Engineer: The target is a stress-response A/B barrel domain-containing protein from Chytriomycetaceae, and the binder is an antibody Fv.

Target: MVLIHTVAFTQLETATEAQIDAASAALSALAQSIESVEKVYFGRTFTTQRAKGYTHQLVVHLRGKDDLDVYAKHPEHVSVIQNHMVRIFDTANALAMDFEC

Starting design: VH: EVQLQESGPSLVKPSQTLSLTCSVTGDSVTRIRVSWIRKFPGNKLEYMGYIRYLGSTRYHPSLKSRISITRDTSKNQHYLQLSSVTTEDTATYYCANTHHDYWGEGTLVTVSA VL: DIVLTQSPATLSVTPGDSVSLSCRASQSVWTALHWYQQKSHESPRLLIKYATKLQSGIPSRFSGSGSGTDFTLSINSVETEDFGMYFCQQSFTFPSTFGGGTKLEIK

In silico complex, binder last:
Amino acid sequence: MVLIHTVAFTQLETATEAQIDAASAALSALAQSIESVEKVYFGRTFTTQRAKGYTHQLVVHLRGKDDLDVYAKHPEHVSVIQNHMVRIFDTANALAMDFEC
Amino acid sequence: EVQLQESGPSLVKPSQTLSLTCSVTGDSVTRIRVSWIRKFPGNKLEYMGYIRYLGSTRYHPSLKSRISITRDTSKNQHYLQLSSVTTEDTATYYCANTHHDYWGEGTLVTVSA
Amino acid sequence: DIVLTQSPATLSVTPGDSVSLSCRASQSVWTALHWYQQKSHESPRLLIKYATKLQSGIPSRFSGSGSGTDFTLSINSVETEDFGMYFCQQSFTFPSTFGGGTKLEIK
Repeated sequence: MVLIHTVAFTQLETATEAQIDAASAALSALAQSIESVEKVYFGRTFTTQRAKGYTHQLVVHLRGKDDLDVYAKHPEHVSVIQNHMVRIFDTANALAMDFEC
Repeated sequence: EVQLQESGPSLVKPSQTLSLTCSVTGDSVTRIRVSWIRKFPGNKLEYMGYIRYLGSTRYHPSLKSRISITRDTSKNQHYLQLSSVTTEDTATYYCANTHHDYWGEGTLVTVSA
Repeated sequence: DIVLTQSPATLSVTPGDSVSLSCRASQSVWTALHWYQQKSHESPRLLIKYATKLQSGIPSRFSGSGSGTDFTLSINSVETEDFGMYFCQQSFTFPSTFGGGTKLEIK
């Protein structure tokens, strides 16, 4: 079983493309330092009509649901949130959905 | 039930490449991570590295220049290669699945002239 | 690398005794700490994952506690089949590491 951890974000109007590129690199690097991470996907949606105002999607594959809390509390994950995500996305209204497969 | 079984030579000469196979039944290698772990004389365990279910690998930094972990999805097998072995590589080698709830029986590899 | 220090190195007990085995991490591993038993000529057997989660088929006399850096495996009323090596392993931060082990032996 793999956990599919999905988060949709809305880009703040003040965010620059350079900031988003830096966040993308930092998110991808989590697979290097956090044992529970199997894969990271992050990107801008090219379909907007049914996106409800969300602009970007993060998909993280974790070893299983027991790793969700472990991942959330990892210092490298916290660092990406504080140094990148809160500055460029409306994190208060982020949409998270999780399932195992 | 996932079952794993290591196979390969029990004796390897110094400077040669150690090659081991992990055969998996009860699940597909495309759905699990496979880790290689070795136990030295004296009961020290070392996590050597793994291949993730999508095919990417991570190797212990001390082995990075010598180790290769690969798989054959059609045979449902994983492979460990460790080059330039010395007597310090003598150990029992195990493969294990994603959560390490299933381990192979282990295979003792002795590196000796 | 995160170093896991297990103590004591050897623990000699009589069947029926209750024991606690310690694993201490050099930095926080949150709850990503797992316990294994290994008997002579056998593969490691997962007992507890994520500090406290007893695995299917493992007797209820085994339990785990702790988080962060200080972890304990407890065996309530040791049975003769419990003698062997016990290892902890962290899966928080790459690379994953194991403790040096505790040998549980008959007194």

Where is the site?

Analyst: It spans helices, strands and loops, with many charged side chains. All structures and binding effects here are computed and would need experiments to confirm them. Numbering is sequential along each chain. Binder residues carry VH or VL, and the rest are the target's.

Engineer: With VH R58Y, does the binder become less sticky?

Analyst: Yes, it is predicted to be far less sticky. This CDR-H2 arginine rests against Q32 and hydrogen-bonds to its side chain and backbone. Tyrosine yields no reliable pose, perhaps because its rigid ring fits poorly.

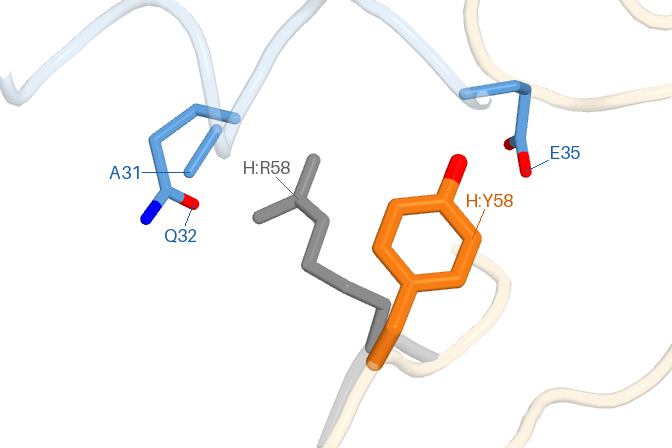
VH R58Y overlaid on the earlier pose, with the old side chain gray, the new one orange, and target A31, Q32 and E35 blue. Only one of the repeated predictions is pictured each time, with dashes for its possible hydrogen bonds; only those that persist from model to model count as bonds in the text.

Engineer: Does VL Y50V make it stick better?

Analyst: No, predicted binding is much worse. The CDR-L2 tyrosine lies against D66, D67 and V70 and hydrogen-bonds to D67. The variant's placement is uncertain, but valine lacks both the reach and the hydroxyl.

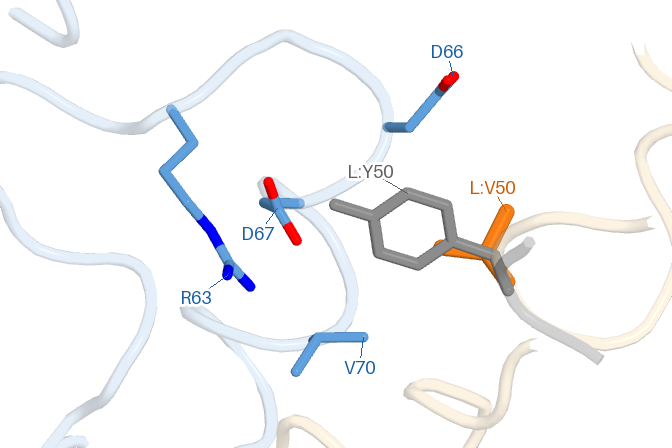
VL Y50V with target R63, D66, D67 and V70.

Engineer: What happens if we go with VL T93V?

Analyst: Modelled binding gets much weaker, with no dependable pose. Valine is about threonine's size but cannot make its hydrogen bond to H74, which suggests that this CDR-L3 hydroxyl matters.

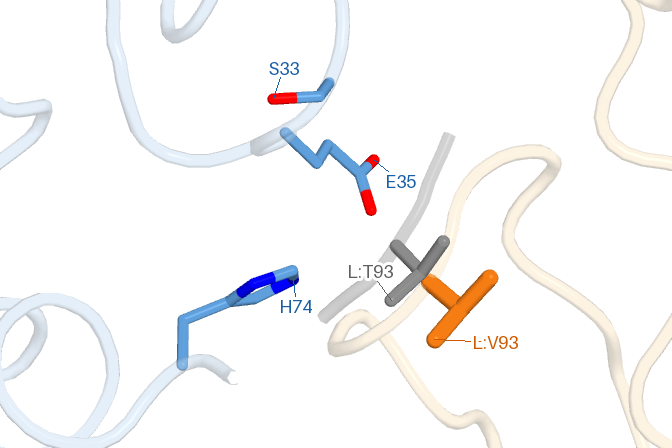
VL T93V with target S33, E35 and H74.

Engineer: Is VH R58N an improvement over the starting design?

Analyst: Yes, a predicted improvement, and it becomes the working design. Asparagine keeps the packing and the bond to Q32's backbone, losing the bond to its side chain. VH R52 gains contact with A31, while the VH Y50 bond to E35, the VL K49 salt bridge to D66 and the VL Y50 contact with V70 disappear. A compact amide may fit better, but the contacts alone don't explain the gain.

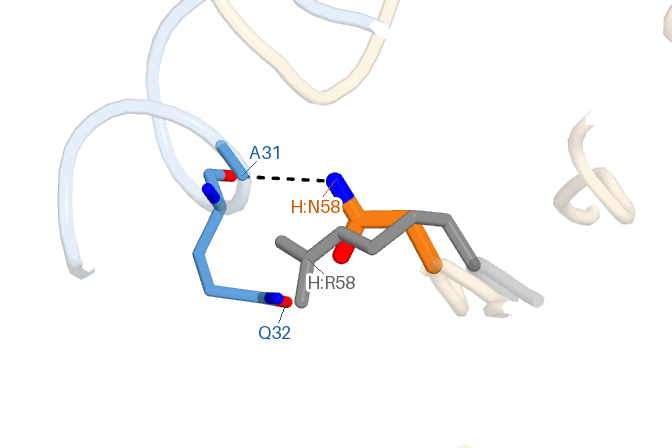
VH R58N with target A31 and Q32.

Engineer: Say whether VH Y53V raises binding.

Analyst: It doesn't; it sharply lowers predicted binding. The CDR-H2 tyrosine sits against V2 and E38 and hydrogen-bonds to H61, whereas valine only grazes E38 and seems too short to span these strand residues. E35 gains a bond from VH Y47 but loses its contacts through VL F94 packing and the VL S96 backbone.

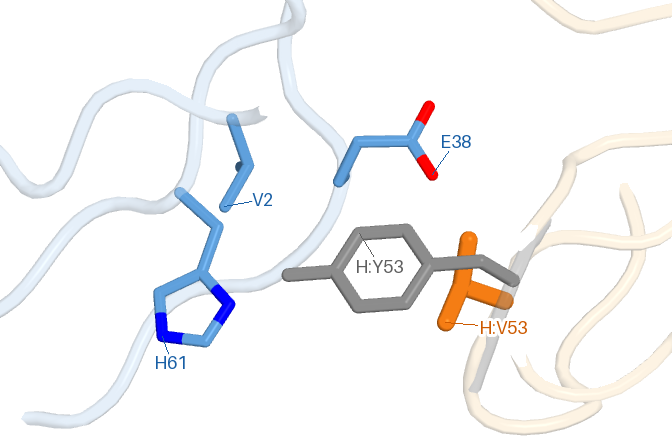
VH Y53V with target V2, E38 and H61.

Engineer: Is binding preserved with VH N58E?

Analyst: No, it is predicted to fall steeply, and no clear pose emerges. Asparagine can donate a hydrogen bond to Q32's backbone. Glutamate cannot, and its charge may be unwelcome near this acidic stretch of the target.

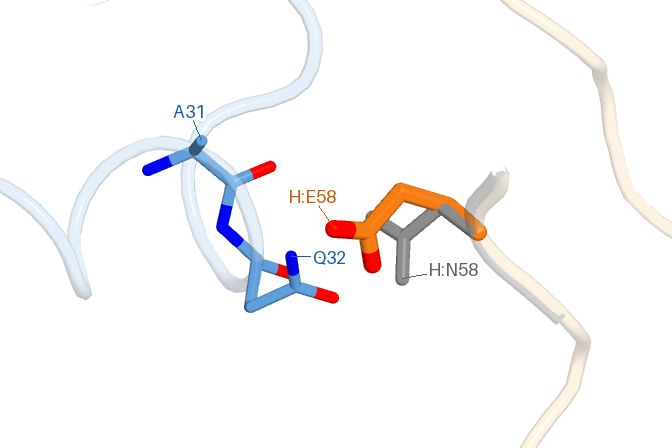
VH N58E overlaid on the earlier pose, with target A31 and Q32.

Engineer: Does VL F92W make the binder less sticky?

Analyst: Yes, far less in the prediction. This CDR-L3 phenylalanine nestles against V70, H74 and P75 while its backbone pairs with that of E35. Tryptophan may be too bulky there, though its pose is unresolved.

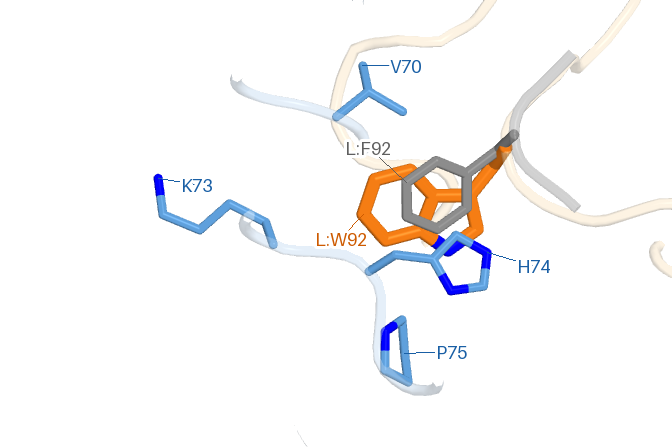
VL F92W with target V70, K73, H74 and P75.

Engineer: Does VL W30Y help it stick?

Analyst: No, it makes computed binding much worse. The CDR-L1 tryptophan covers D69, V70 and K73 and hydrogen-bonds to D69. The variant has no trustworthy pose; tyrosine probably cannot reproduce both the indole's breadth and its bonding geometry.

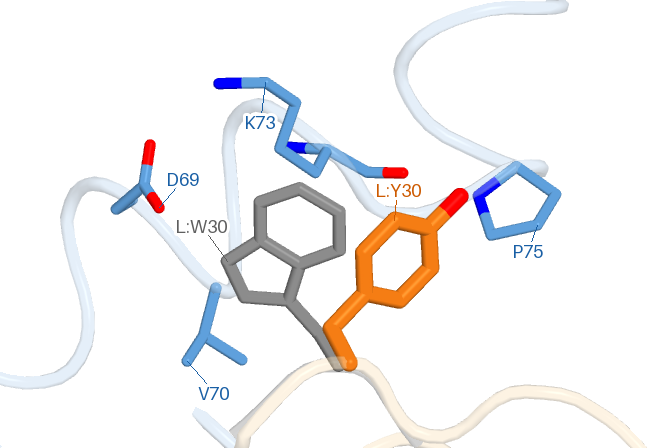
VL W30Y overlaid on the earlier pose, with target D69, V70, K73 and P75.

Engineer: What happens to binding with VL S91G?

Analyst: It is predicted to weaken greatly. This CDR-L3 serine holds R63 through both side-chain and backbone hydrogen bonds. With glycine the pose shifts, and the residue merely brushes A29 and Q32. Losing the hydroxyl and loosening the loop could both contribute.

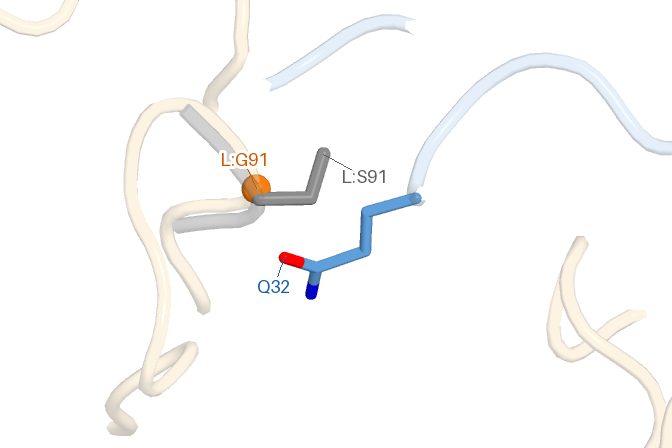
VL S91G with target Q32, the old binder overlaid on the new pose.

Engineer: Is VL F94D an improvement over the working design?

Analyst: No, a large predicted step backward. The CDR-L3 phenylalanine leans on S33 and E35 and bonds backbone to backbone with S33. The variant cannot be placed reliably, but aspartate removes the ring and may repel E35.

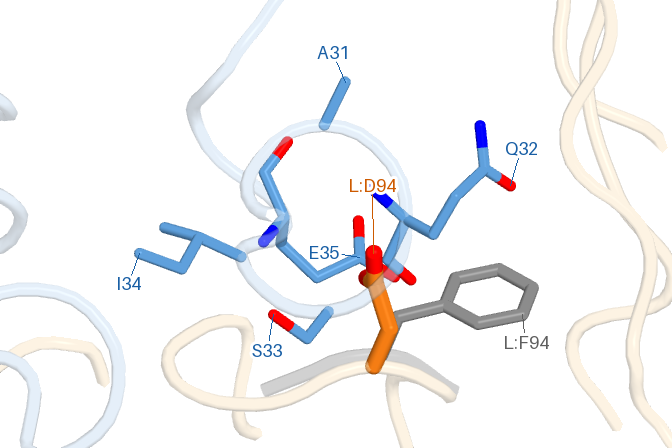
VL F94D overlaid on the earlier pose, with target Q32, S33, I34 and E35.

Engineer: Say whether VH R52H raises binding.

Analyst: It doesn't; modelled binding drops sharply. The CDR-H2 arginine bonds to the backbones of A31 and V37 and contacts A31 and E38. Histidine engages only E38, albeit with hydrogen bonds, and VL S96 loses its bond to E35. Arginine's reach and charge probably suit this acidic area better.

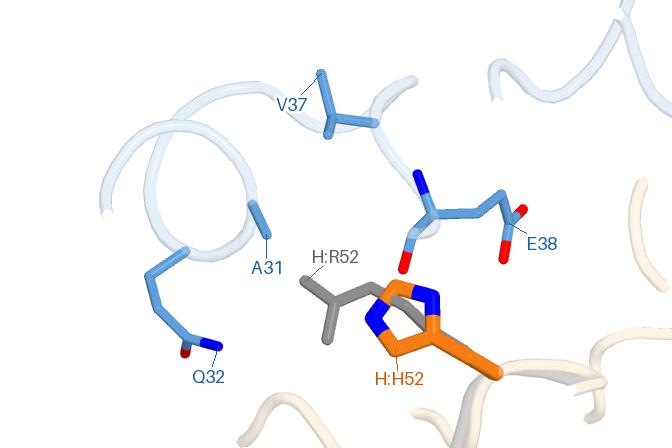
VH R52H with target A31, Q32, V37 and E38.

Engineer: Is binding preserved with VL F94M?

Analyst: No, it is much reduced in the model. Methionine still touches E35 but loses the packing and backbone bond with S33. VH N58 lets go of Q32 and VH R52 stops packing against A31, although VL Y50 regains V70. Since both aspartate and a hydrophobic chain fare badly, the ring's shape seems important.

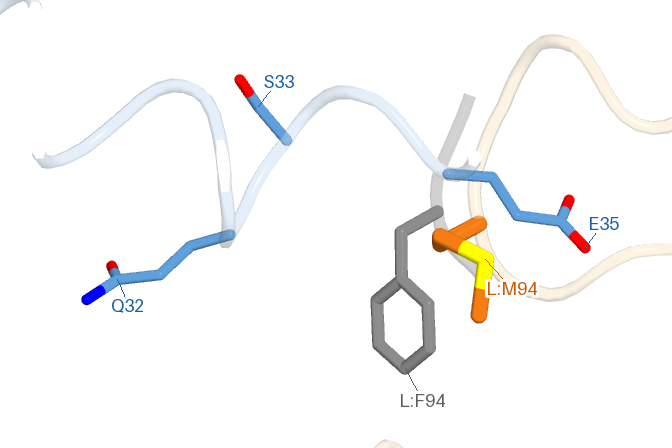
VL F94M with target Q32, S33 and E35.

Engineer: With VH S56A, does the binder become less sticky?

Analyst: No, it is predicted to become stickier, and the substitution joins VH R58N in the working design. Serine only skims E38, and alanine makes no lasting contact, so the benefit may come from CDR-H2 resettling. VH R52 moves its bonding from the A31 and V37 backbones to that of E38. VH N58 switches from Q32's backbone to A31's, and the VH T57 backbone gains a bond to Q32.

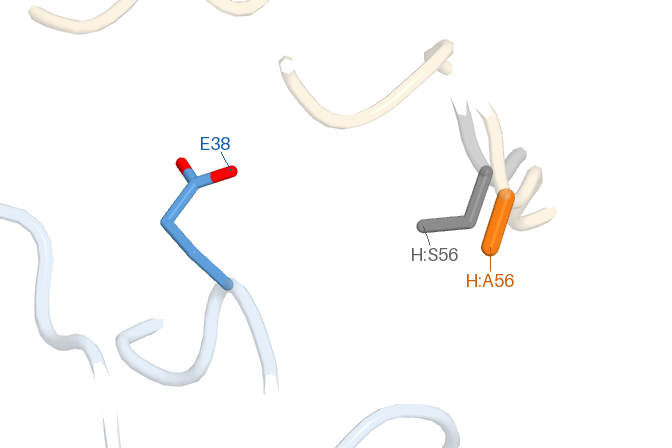
VH S56A with target E38.

Engineer: Does going back with VH N58R make it stick better now?

Analyst: No, predicted binding is much worse. Arginine keeps the bond to A31's backbone, but VH T57 loses Q32, VH Y50 loses E35 and VH L54 loses K39. Accommodating the longer side chain may displace its neighbours.

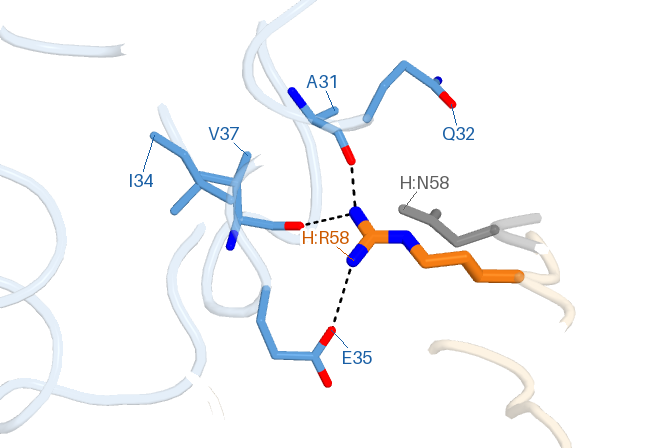
VH N58R with target A31, Q32, I34, E35 and V37.

Engineer: What happens if we go with VH R52F?

Analyst: Computed binding gets much weaker. Phenylalanine still rests on E38 but cannot replace arginine's bond to its backbone. The bonds from VH T57 to Q32 and VL S96 to E35 also go. As with histidine, a ring appears a poor substitute for a long, positive hydrogen-bond donor.

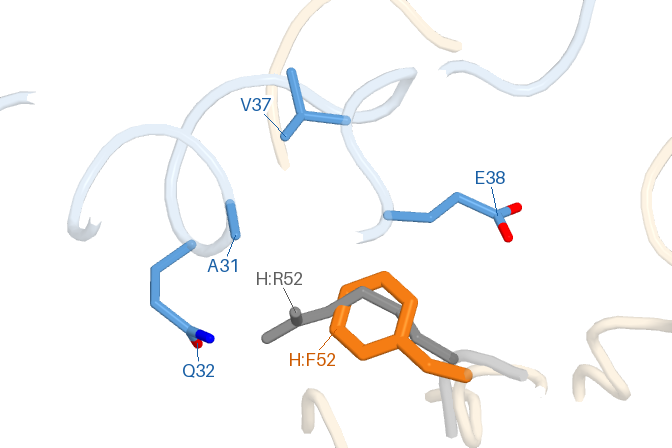
VH R52F with target A31, Q32, V37 and E38.

Engineer: Which design comes out best overall?

Analyst: The one carrying VH S56A/R58N, which is predicted to bind far better than the start.

Final design: VH: EVQLQESGPSLVKPSQTLSLTCSVTGDSVTRIRVSWIRKFPGNKLEYMGYIRYLGATNYHPSLKSRISITRDTSKNQHYLQLSSVTTEDTATYYCANTHHDYWGEGTLVTVSA VL: DIVLTQSPATLSVTPGDSVSLSCRASQSVWTALHWYQQKSHESPRLLIKYATKLQSGIPSRFSGSGSGTDFTLSINSVETEDFGMYFCQQSFTFPSTFGGGTKLEIK

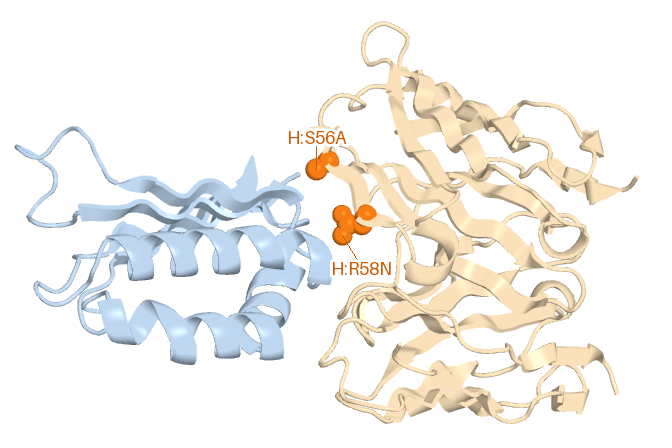
The final complex, with the target pale blue, the binder pale orange, and the VH S56A/R58N side chains as orange spheres.

Engineer: What does this target want from a binder?

Analyst: The predictions favor aromatics of particular shapes: VL W30, VL Y50 and VL F92 along the stretch from D66 to P75, VL F94 against S33 and E35, and VH Y53 across V2, E38 and H61. They also favor small hydroxyl side chains at VL S91 and VL T93, bonding to R63 and H74 respectively, and the long, positive VH R52 beside E38. VH R33 forms salt bridges with E35 and E38, and VL K53 with D66, though no round tests either.

In CDR-H2, the preference is for alanine at VH 56 and a compact, neutral hydrogen-bond donor, asparagine, at VH 58. The predictions argue against bulk or charge at VH 58, acid next to E35, stripping those small hydroxyls, and resizing the contact aromatics, even by seemingly conservative swaps.